Target, a PilT domain protein from Nonlabens: MKLFIDANILIDILTERKPFYNSATAFVTFCLENNYEMVTNTLCISNTYYLGQQIIRNQNITKKKIESINSFCKVEDMTQNQLDTSFQSGFVDFEDALHNACAIENQCTHIITRDKKGFKKSYLKVLTPTLFLTQYDS

Starting binder, a 69-residue minibinder: MSRERRRALIYYFVRLLMSSDFEEKVRLLIAIFELLGMEPDEEGAKEVLKKGPRAERRLFRRYWRRYVR

Co-folded model of the target and the binder:
């Protein structure tokens, strides 16, 4: 199983943001336990750094936490093909269109996000960390 | 190793990787030692953590390969 992890999940983990940190770390733990692949992209990483830095206010700590995320989440490239797909996608939010296109190109089955509405047009299964655990952790 | 103990070990590793609080990291690493059947060693945990984040990530990868996978 291969899961695309949206920036808002990475931000929750990086900033330890309550109440979402607990469900996000439980989700990561479950994926690692079951050898599910977690992927994101360089755009999500950039957003995570930018927004995470505004809260942490320490560049070294923020970069080190990004490196820690990369130890369990593979960072995939942004490509021209993803951009082309995004223009045809009908998404309201263009950044979400890029994430969806990246997930499709990398053969992801799910998008994990707290913003399900932003991915309403996706053909992939769109779940929050909590909803994913409810369906798959028995 | 039981499924419950294995899940706890993974959880503590994830927490350790993401923490920026030295005292929290010490407690998490002691809990990891205990789950691995090692004697709790606060001085040893502090020594590992003082080497910095690269040493922490090397420790994570080593324990992950040996005890989790």
């Amino acid at each position: 199983m291969k899961l695309f992890i949206d920036a808002n999940i990475l931000i929750d983990i990086l900033t330890e943001r309550k109440p979402f940190y607990n469900s996000a770390t439980a989700f990561v733990t479950f994926c690692l336990e079951n050898n599910y692949e977690m992927v994101t992209n360089t755009l999500c990483i950039s957003n995570t750094y930018y927004l995470g830095q505004q809260i942490i206010r320490n560049q070294n700590i923020t970069k080190k936490k990004i490196e820690s995320i990369n130890s369990f989440c593979k960072v995939e490239d942004m490509t021209q093909n993803q951009l082309d797909t995004s223009f045809q996608s009908g998404f309201v939010d263009f950044e979400d269109a890029l994430h969806n296109a990246c997930a499709i190109e990398n053969q992801c089955t799910h998008i994990i996000t707290r913003d399900k509405k932003g991915f309403k047009k996706s053909y992939l299964k769109v779940l929050t960390p909590t909803l994913f655990l409810t369906q798959y952790d028995s | 190793m039981s499924r419950e103990r294995r899940r706890a070990l993974i959880y503590y590793f994830v927490r350790l990787l993401m923490s920026s609080d030295f005292e929290e990291k010490v407690r998490l690493l002691i809990a990891i030692f205990e789950l691995l059947g090692m004697e709790p060693d606060e001085e040893g945990a502090k020594e590992v953590l003082k080497k910095g984040p690269r040493a922490e990530r090397r420790l994570f990868r080593r324990y992950w390969r040996r005890y989790v996978r």

The site is mostly helical. It includes the target's hydrophobic Ile13, Val28, Leu32, Ile69 and Phe72, along with charged Glu33, Lys65, Glu67 and Asp137. The binder meets it mainly through helices 1 and 4, and serves as the first lead. All structures and outcomes here are computed predictions, untested by experiment.

## Positions 3 and 17

In binder helix 1, Arg3 forms a salt bridge with target Glu33, and Leu17's backbone hydrogen-bonds to target Ser68. Does Arg3→Asn with Leu17→Trp at least match the current lead?

No, it is predicted to fall short. Asn3 only grazes Glu33. Trp17 lies against target Leu32, Ser71 and Phe72, while binder Met18 shifts away from target Lys65 and Ile69. Either substitution could be responsible.

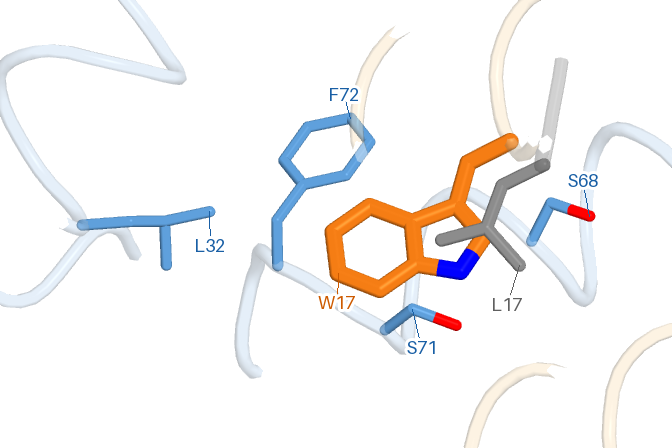
Leu17→Trp near target Leu32, Ser68, Ser71 and Phe72, with the old side chain gray, the new one orange and target residues blue. Each close-up shows one of several predicted models, with close polar atoms joined by dashes; only those that persist from model to model count as bonds in the text.

## Position 57

Binder Arg57, in helix 4, pairs with target Glu67. What does Arg57→Thr do to affinity?

Predicted affinity barely moves, so the lead stays. Thr57 rests on target Ser71. The salt bridge seems dispensable here, or else offset by new packing.

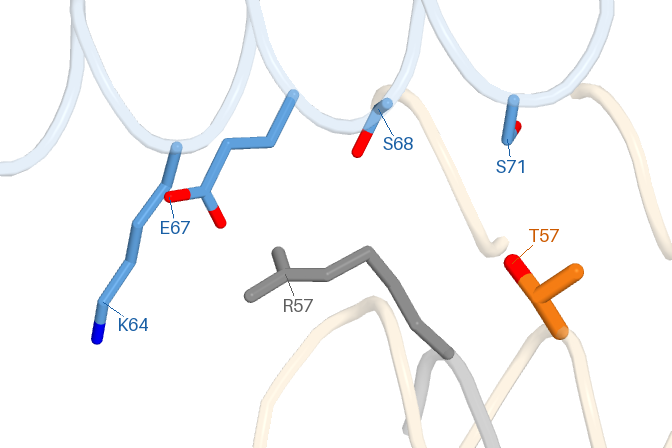
Arg57→Thr near target Glu67 and Ser71.

## Position 3

Is Arg3→Asn alone, replacing a binder partner of target Glu33, a help, a hindrance or neither?

A hindrance, in the model. Short, neutral Asn3 hardly reaches Glu33, so the lost charge pair is the likely cost.

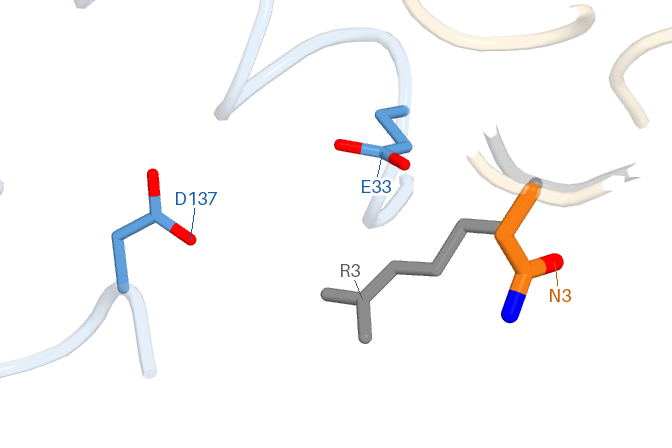
Arg3→Asn near target Glu33 and Asp137.

## Positions 7 and 69

Binder Arg7, in helix 1, lies against target Glu33 and forms salt bridges with it and Asp137. Binder Arg69, at the C-terminus, has no lasting contact. With Arg7→Lys and Arg69→His, is binding stronger or weaker?

Far weaker, by prediction, with no reliable bound structure. Arg7's contacts make its replacement the likelier cause, though this pair cannot establish that.

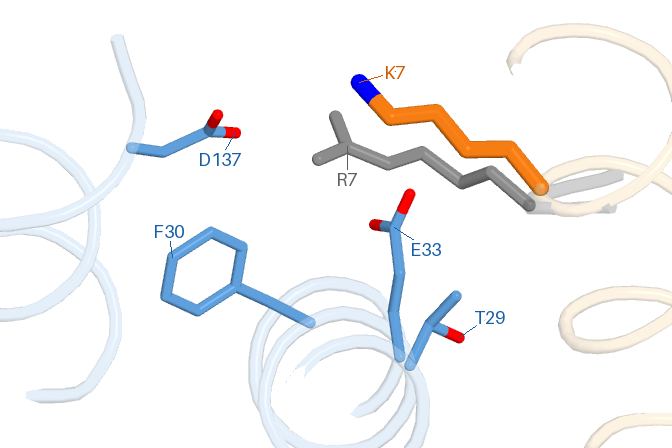
Arg7→Lys near target Glu33 and Asp137.

## Position 7

Arg7→Lys alone keeps the binder's positive charge beside target Glu33 and Asp137. Is binding increased, decreased or unchanged?

Predicted binding is greatly decreased, again without a dependable pose, so this substitution suffices. Arginine's broad guanidinium group can probably span two carboxylates in a way that lysine's single amine cannot.

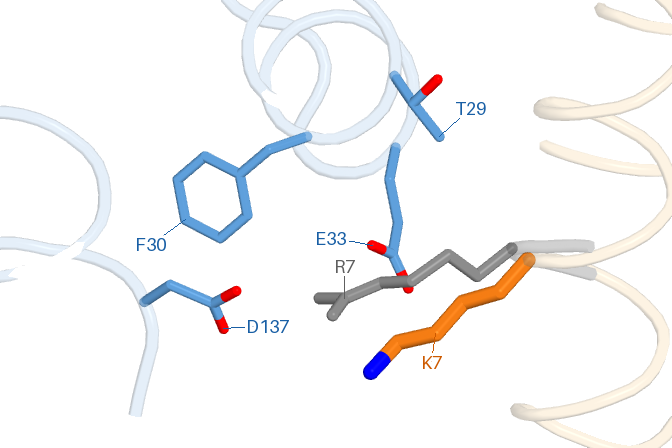
Arg7→Lys near target Thr29, Phe30, Glu33 and Asp137.

## Positions 7 and 11

Binder Arg7 bridges those two acids, while Tyr11, a turn along, brushes target Thr25 and Thr29. Does Arg7→Glu with Tyr11→His hold level with the current lead?

No, the prediction falls far short and gives no trustworthy pose. Glu7 would plausibly repel both acids, but His11's share is unknown.

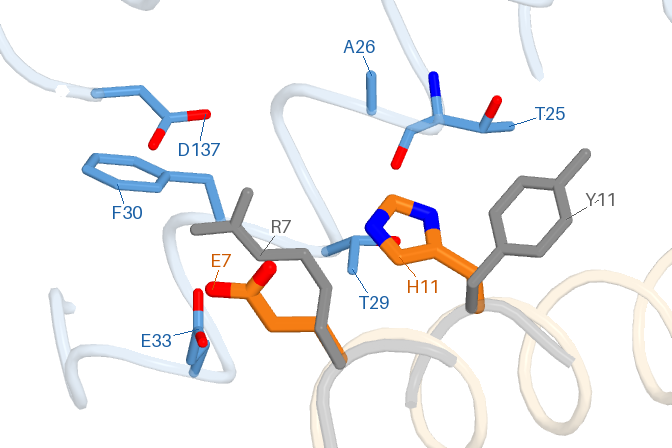
Arg7→Glu and Tyr11→His, laid onto the current lead's pose, near target Thr25, Thr29, Glu33 and Asp137.

## Position 17

Binder Leu17 holds target Ser68 through its backbone. How does Leu17→Phe affect affinity?

It reduces predicted affinity. The backbone hydrogen bond survives, and the contacts leave the loss unexplained.

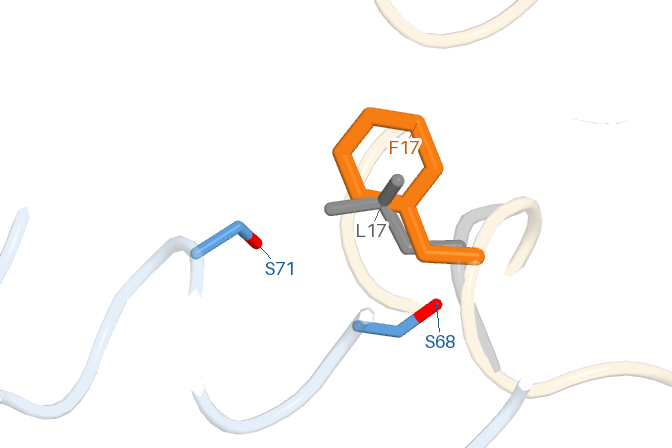
Leu17→Phe near target Ser68 and Ser71.

## Positions 10 and 18

In binder helix 1, Ile10 touches target Thr29, Leu32 and Glu33. Met18 nestles among target Ile13, Lys65, Ser68 and Ile69, with a backbone hydrogen bond to Lys65. Do Ile10→Val and Met18→Thr help or hinder?

They hinder predicted binding. Val10 loses Glu33. Thr18 keeps Ile13 and the backbone bond, but trades its other packing for target Tyr21 and Phe72, hydrogen-bonding to Tyr21. The smaller side chains may fill the site less well, though neither is tested alone.

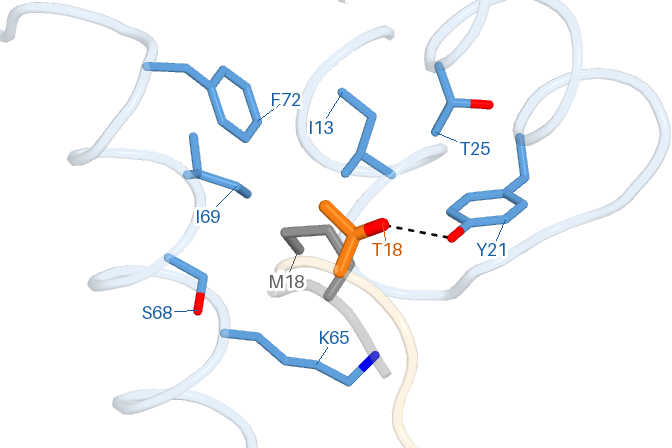
Met18→Thr among target Ile13, Tyr21, Lys65, Ile69 and Phe72.

## Positions 3 and 57

Binder Arg3 and Arg57 pair with target Glu33 and Glu67, respectively. Is the Arg3→Gln, Arg57→Ile variant a stronger or weaker binder?

Weaker, as modelled, and its pose is uncertain. The earlier single substitutions point toward the lost charge at position 3, but Ile57 may contribute.

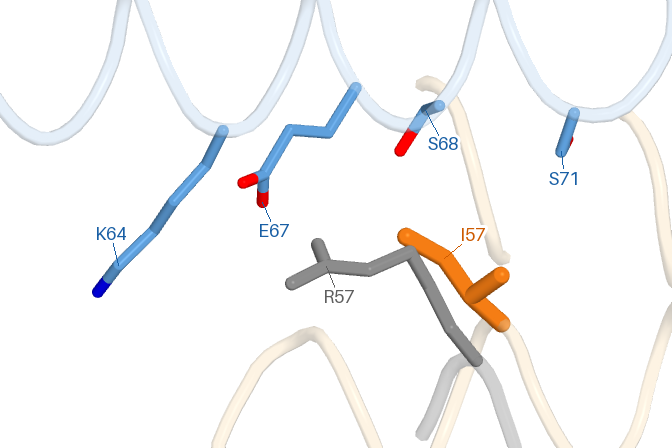
Arg57→Ile near target Glu67 and Ser71.

## Position 64

Binder Trp64, in helix 4, leans on target Leu32. Does Trp64→Arg increase binding, decrease it or leave it unchanged?

It increases predicted binding, and this variant becomes the current lead. Arg64 hydrogen-bonds to target Asn35 and the backbone of Leu32, while binder Phe60 now covers Leu32. A long hydrogen-bond donor seems to suit this polar edge better than a bulky ring.

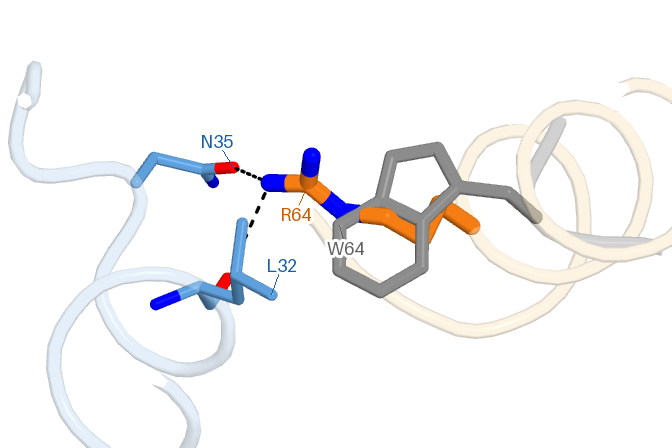
Trp64→Arg near target Leu32 and Asn35.

## Position 18

Binder Met18 now sits against target Ile13, Lys65, Ile69 and Phe72. Is Met18→Phe at least as good as the current lead?

Yes, it roughly matches it in prediction, but is not carried forward. Phe18 keeps those neighbours and adds target Ser68 and a backbone hydrogen bond to Lys65. The pocket apparently accepts either hydrophobic side chain.

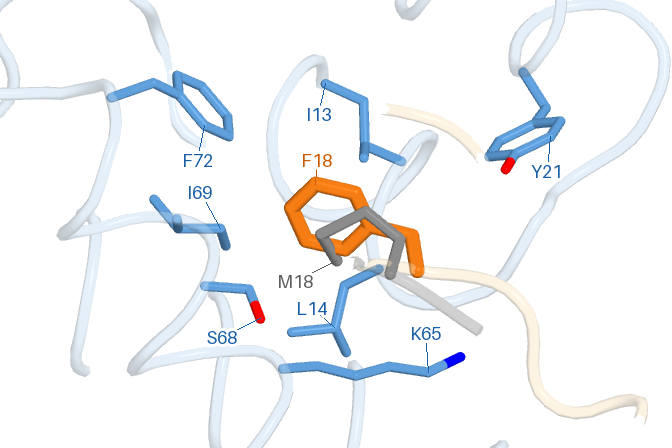
Met18→Phe among target Ile13, Lys65, Ser68, Ile69 and Phe72.

## Positions 11 and 60

Binder Tyr11 skims target Thr25 and Thr29, and Phe60, in helix 4, covers target Leu32. What do Tyr11→Leu and Phe60→Met do to affinity?

They lower computed affinity. Leu11 sits closer to both threonines, but Met60 scarcely meets Leu32, and binder Met18 loses target Phe72. Uncovering Leu32 is a plausible cost, though the two effects cannot be separated.

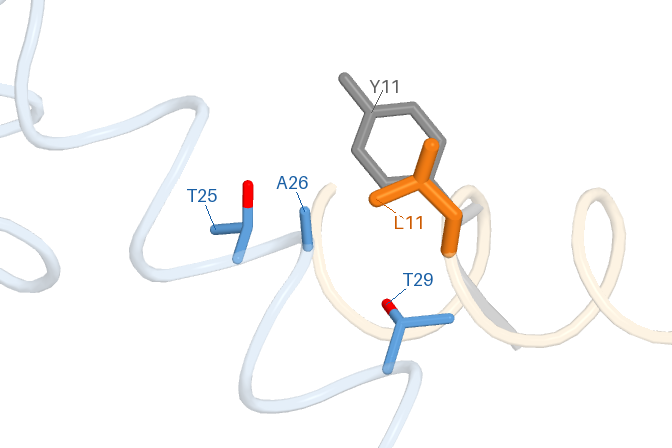
Tyr11→Leu near target Thr25 and Thr29.

## Positions 14 and 18

Binder Val14, in helix 1, touches target Val28, while Met18 occupies the pocket by target Ile13 and Ile69. Are Val14→Ile and Met18→Phe together a help or a hindrance?

A predicted help, and both pass into the new lead. Ile14 reaches target Thr25, Val28, Leu32 and Phe72. Phe18 adds target Leu14 and Ser68, and binder Ser20 hydrogen-bonds to target Glu16 and Lys65, although some contacts elsewhere lapse. Since Phe18 alone changed little, the gain probably comes from Ile14 filling more hydrophobic space, by itself or in concert with the ring.

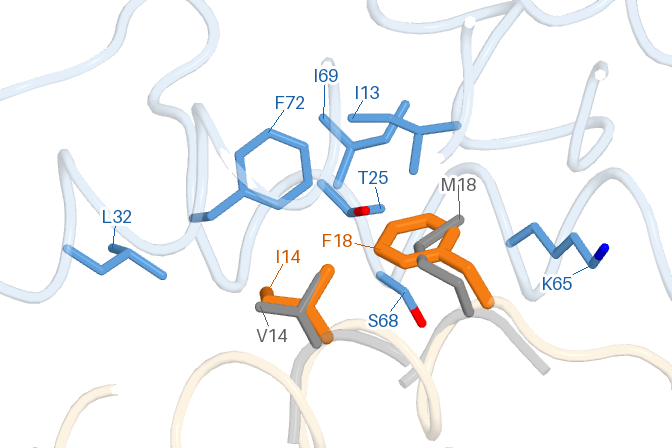
Val14→Ile and Met18→Phe among target Ile13, Thr25, Leu32, Ile69 and Phe72.

## Positions 18 and 57

Binder Phe18 fills its pocket, and Arg57 has a salt bridge to target Glu67 and a hydrogen bond to Ser68. With Phe18→Met and Arg57→Gln, is binding stronger or weaker?

Much weaker, the model suggests. Met18 loses target Leu14, Ser68 and Phe72, Gln57 makes only glancing contact, and binder Ser20's hydrogen bonds vanish. Each position tolerated a swap earlier, so the large drop may reflect the combination, Gln57 in particular, or a greater need for Phe18 beside Ile14.

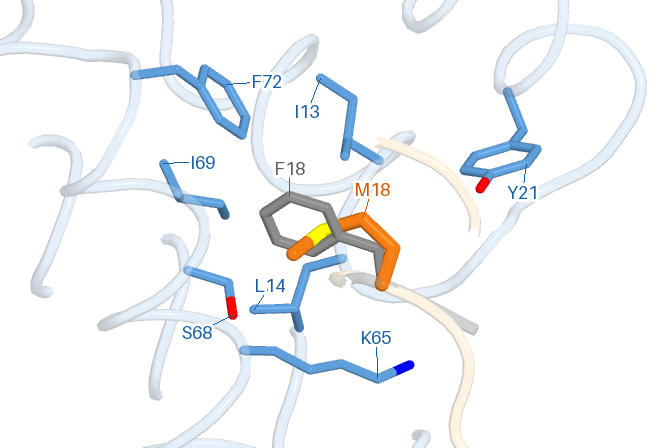
Phe18→Met among target Ile13, Leu14, Ser68, Ile69 and Phe72.

## Positions 63 and 69

Neither binder Tyr63, in helix 4, nor terminal Arg69 touches the target consistently. With Tyr63→Phe and Arg69→Gln, does binding rise, fall or stay put?

Predicted binding rises, and both substitutions join the current lead. Phe63 still makes no regular contact, Gln69 just brushes target Asn35, and two hydrogen bonds elsewhere disappear. The contacts do not account for the gain.

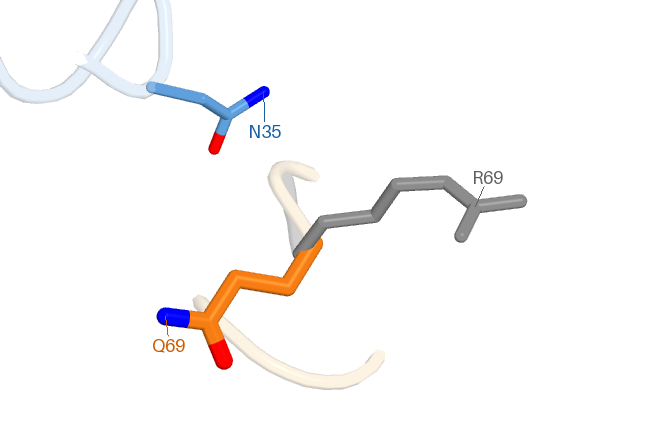
Arg69→Gln near target Asn35.

## Positions 15 and 18

In binder helix 1, Arg15 grazes target Tyr21, and Phe18 contacts target Ile13, Leu14, Lys65, Ser68, Ile69 and Phe72. Does Arg15→Leu with Phe18→Trp equal or beat the current lead?

No, it is predicted to fall far below it. Leu15 settles on Tyr21. Trp18 moves toward target Tyr21, Thr25 and Val28, giving up its packing on Leu14, Lys65, Ser68 and Ile69, while binder Ile14 loses Thr25 and Phe72. Tryptophan may be too large for the pocket, though Leu15 could share the blame.

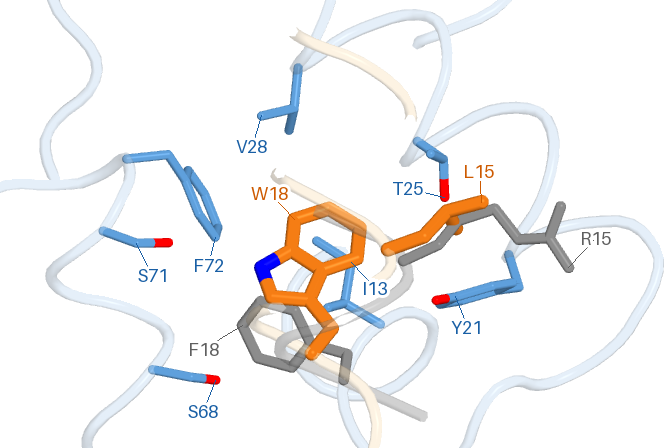
Arg15→Leu and Phe18→Trp near target Ile13, Tyr21, Thr25, Val28 and Phe72.

## What the target favors

The best design carries Val14→Ile, Met18→Phe, Tyr63→Phe, Trp64→Arg and Arg69→Gln. It is predicted to bind far better than the start, with a confidently modelled interface.

Final binder: MSRERRRALIYYFIRLLFSSDFEEKVRLLIAIFELLGMEPDEEGAKEVLKKGPRAERRLFRRFRRRYVQ

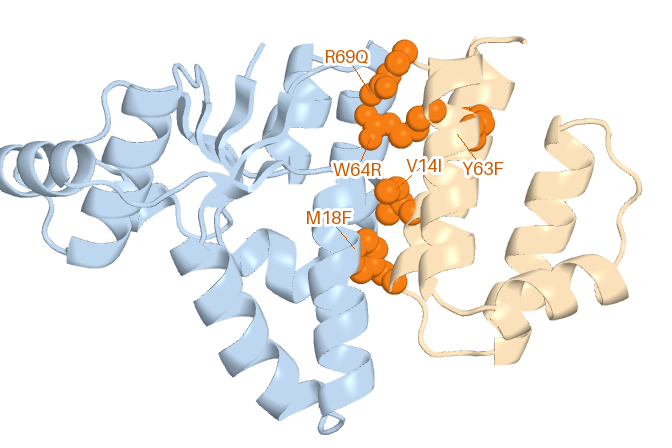
The final complex, with the target pale blue, the binder pale orange and side chains that differ from the start as orange spheres.

The predictions favor arginine at binder positions 3 and 7, facing target Glu33 and, for Arg7, Asp137. They favor close hydrophobic packing from binder Ile10, Ile14, Phe18 and Phe60 across the target surface running from Leu32 through Phe72 to Ile13, although this evidence comes largely from paired substitutions.

At the edge, arginine is preferred to tryptophan at binder position 64, though its partner varies and ends up being the backbone of target Ser71. Binder Arg57 pairs with target Glu67, but threonine did about as well in the starting design. Phe63 and Gln69 help together, for unclear reasons.

The predictions argue most strongly against replacing binder Arg7, even with lysine. They also disfavor losing the charge at position 3 and putting an aromatic ring at 17. More tentatively, they advise against shrinking positions 10 and 18, replacing Phe60, or enlarging 18 to tryptophan.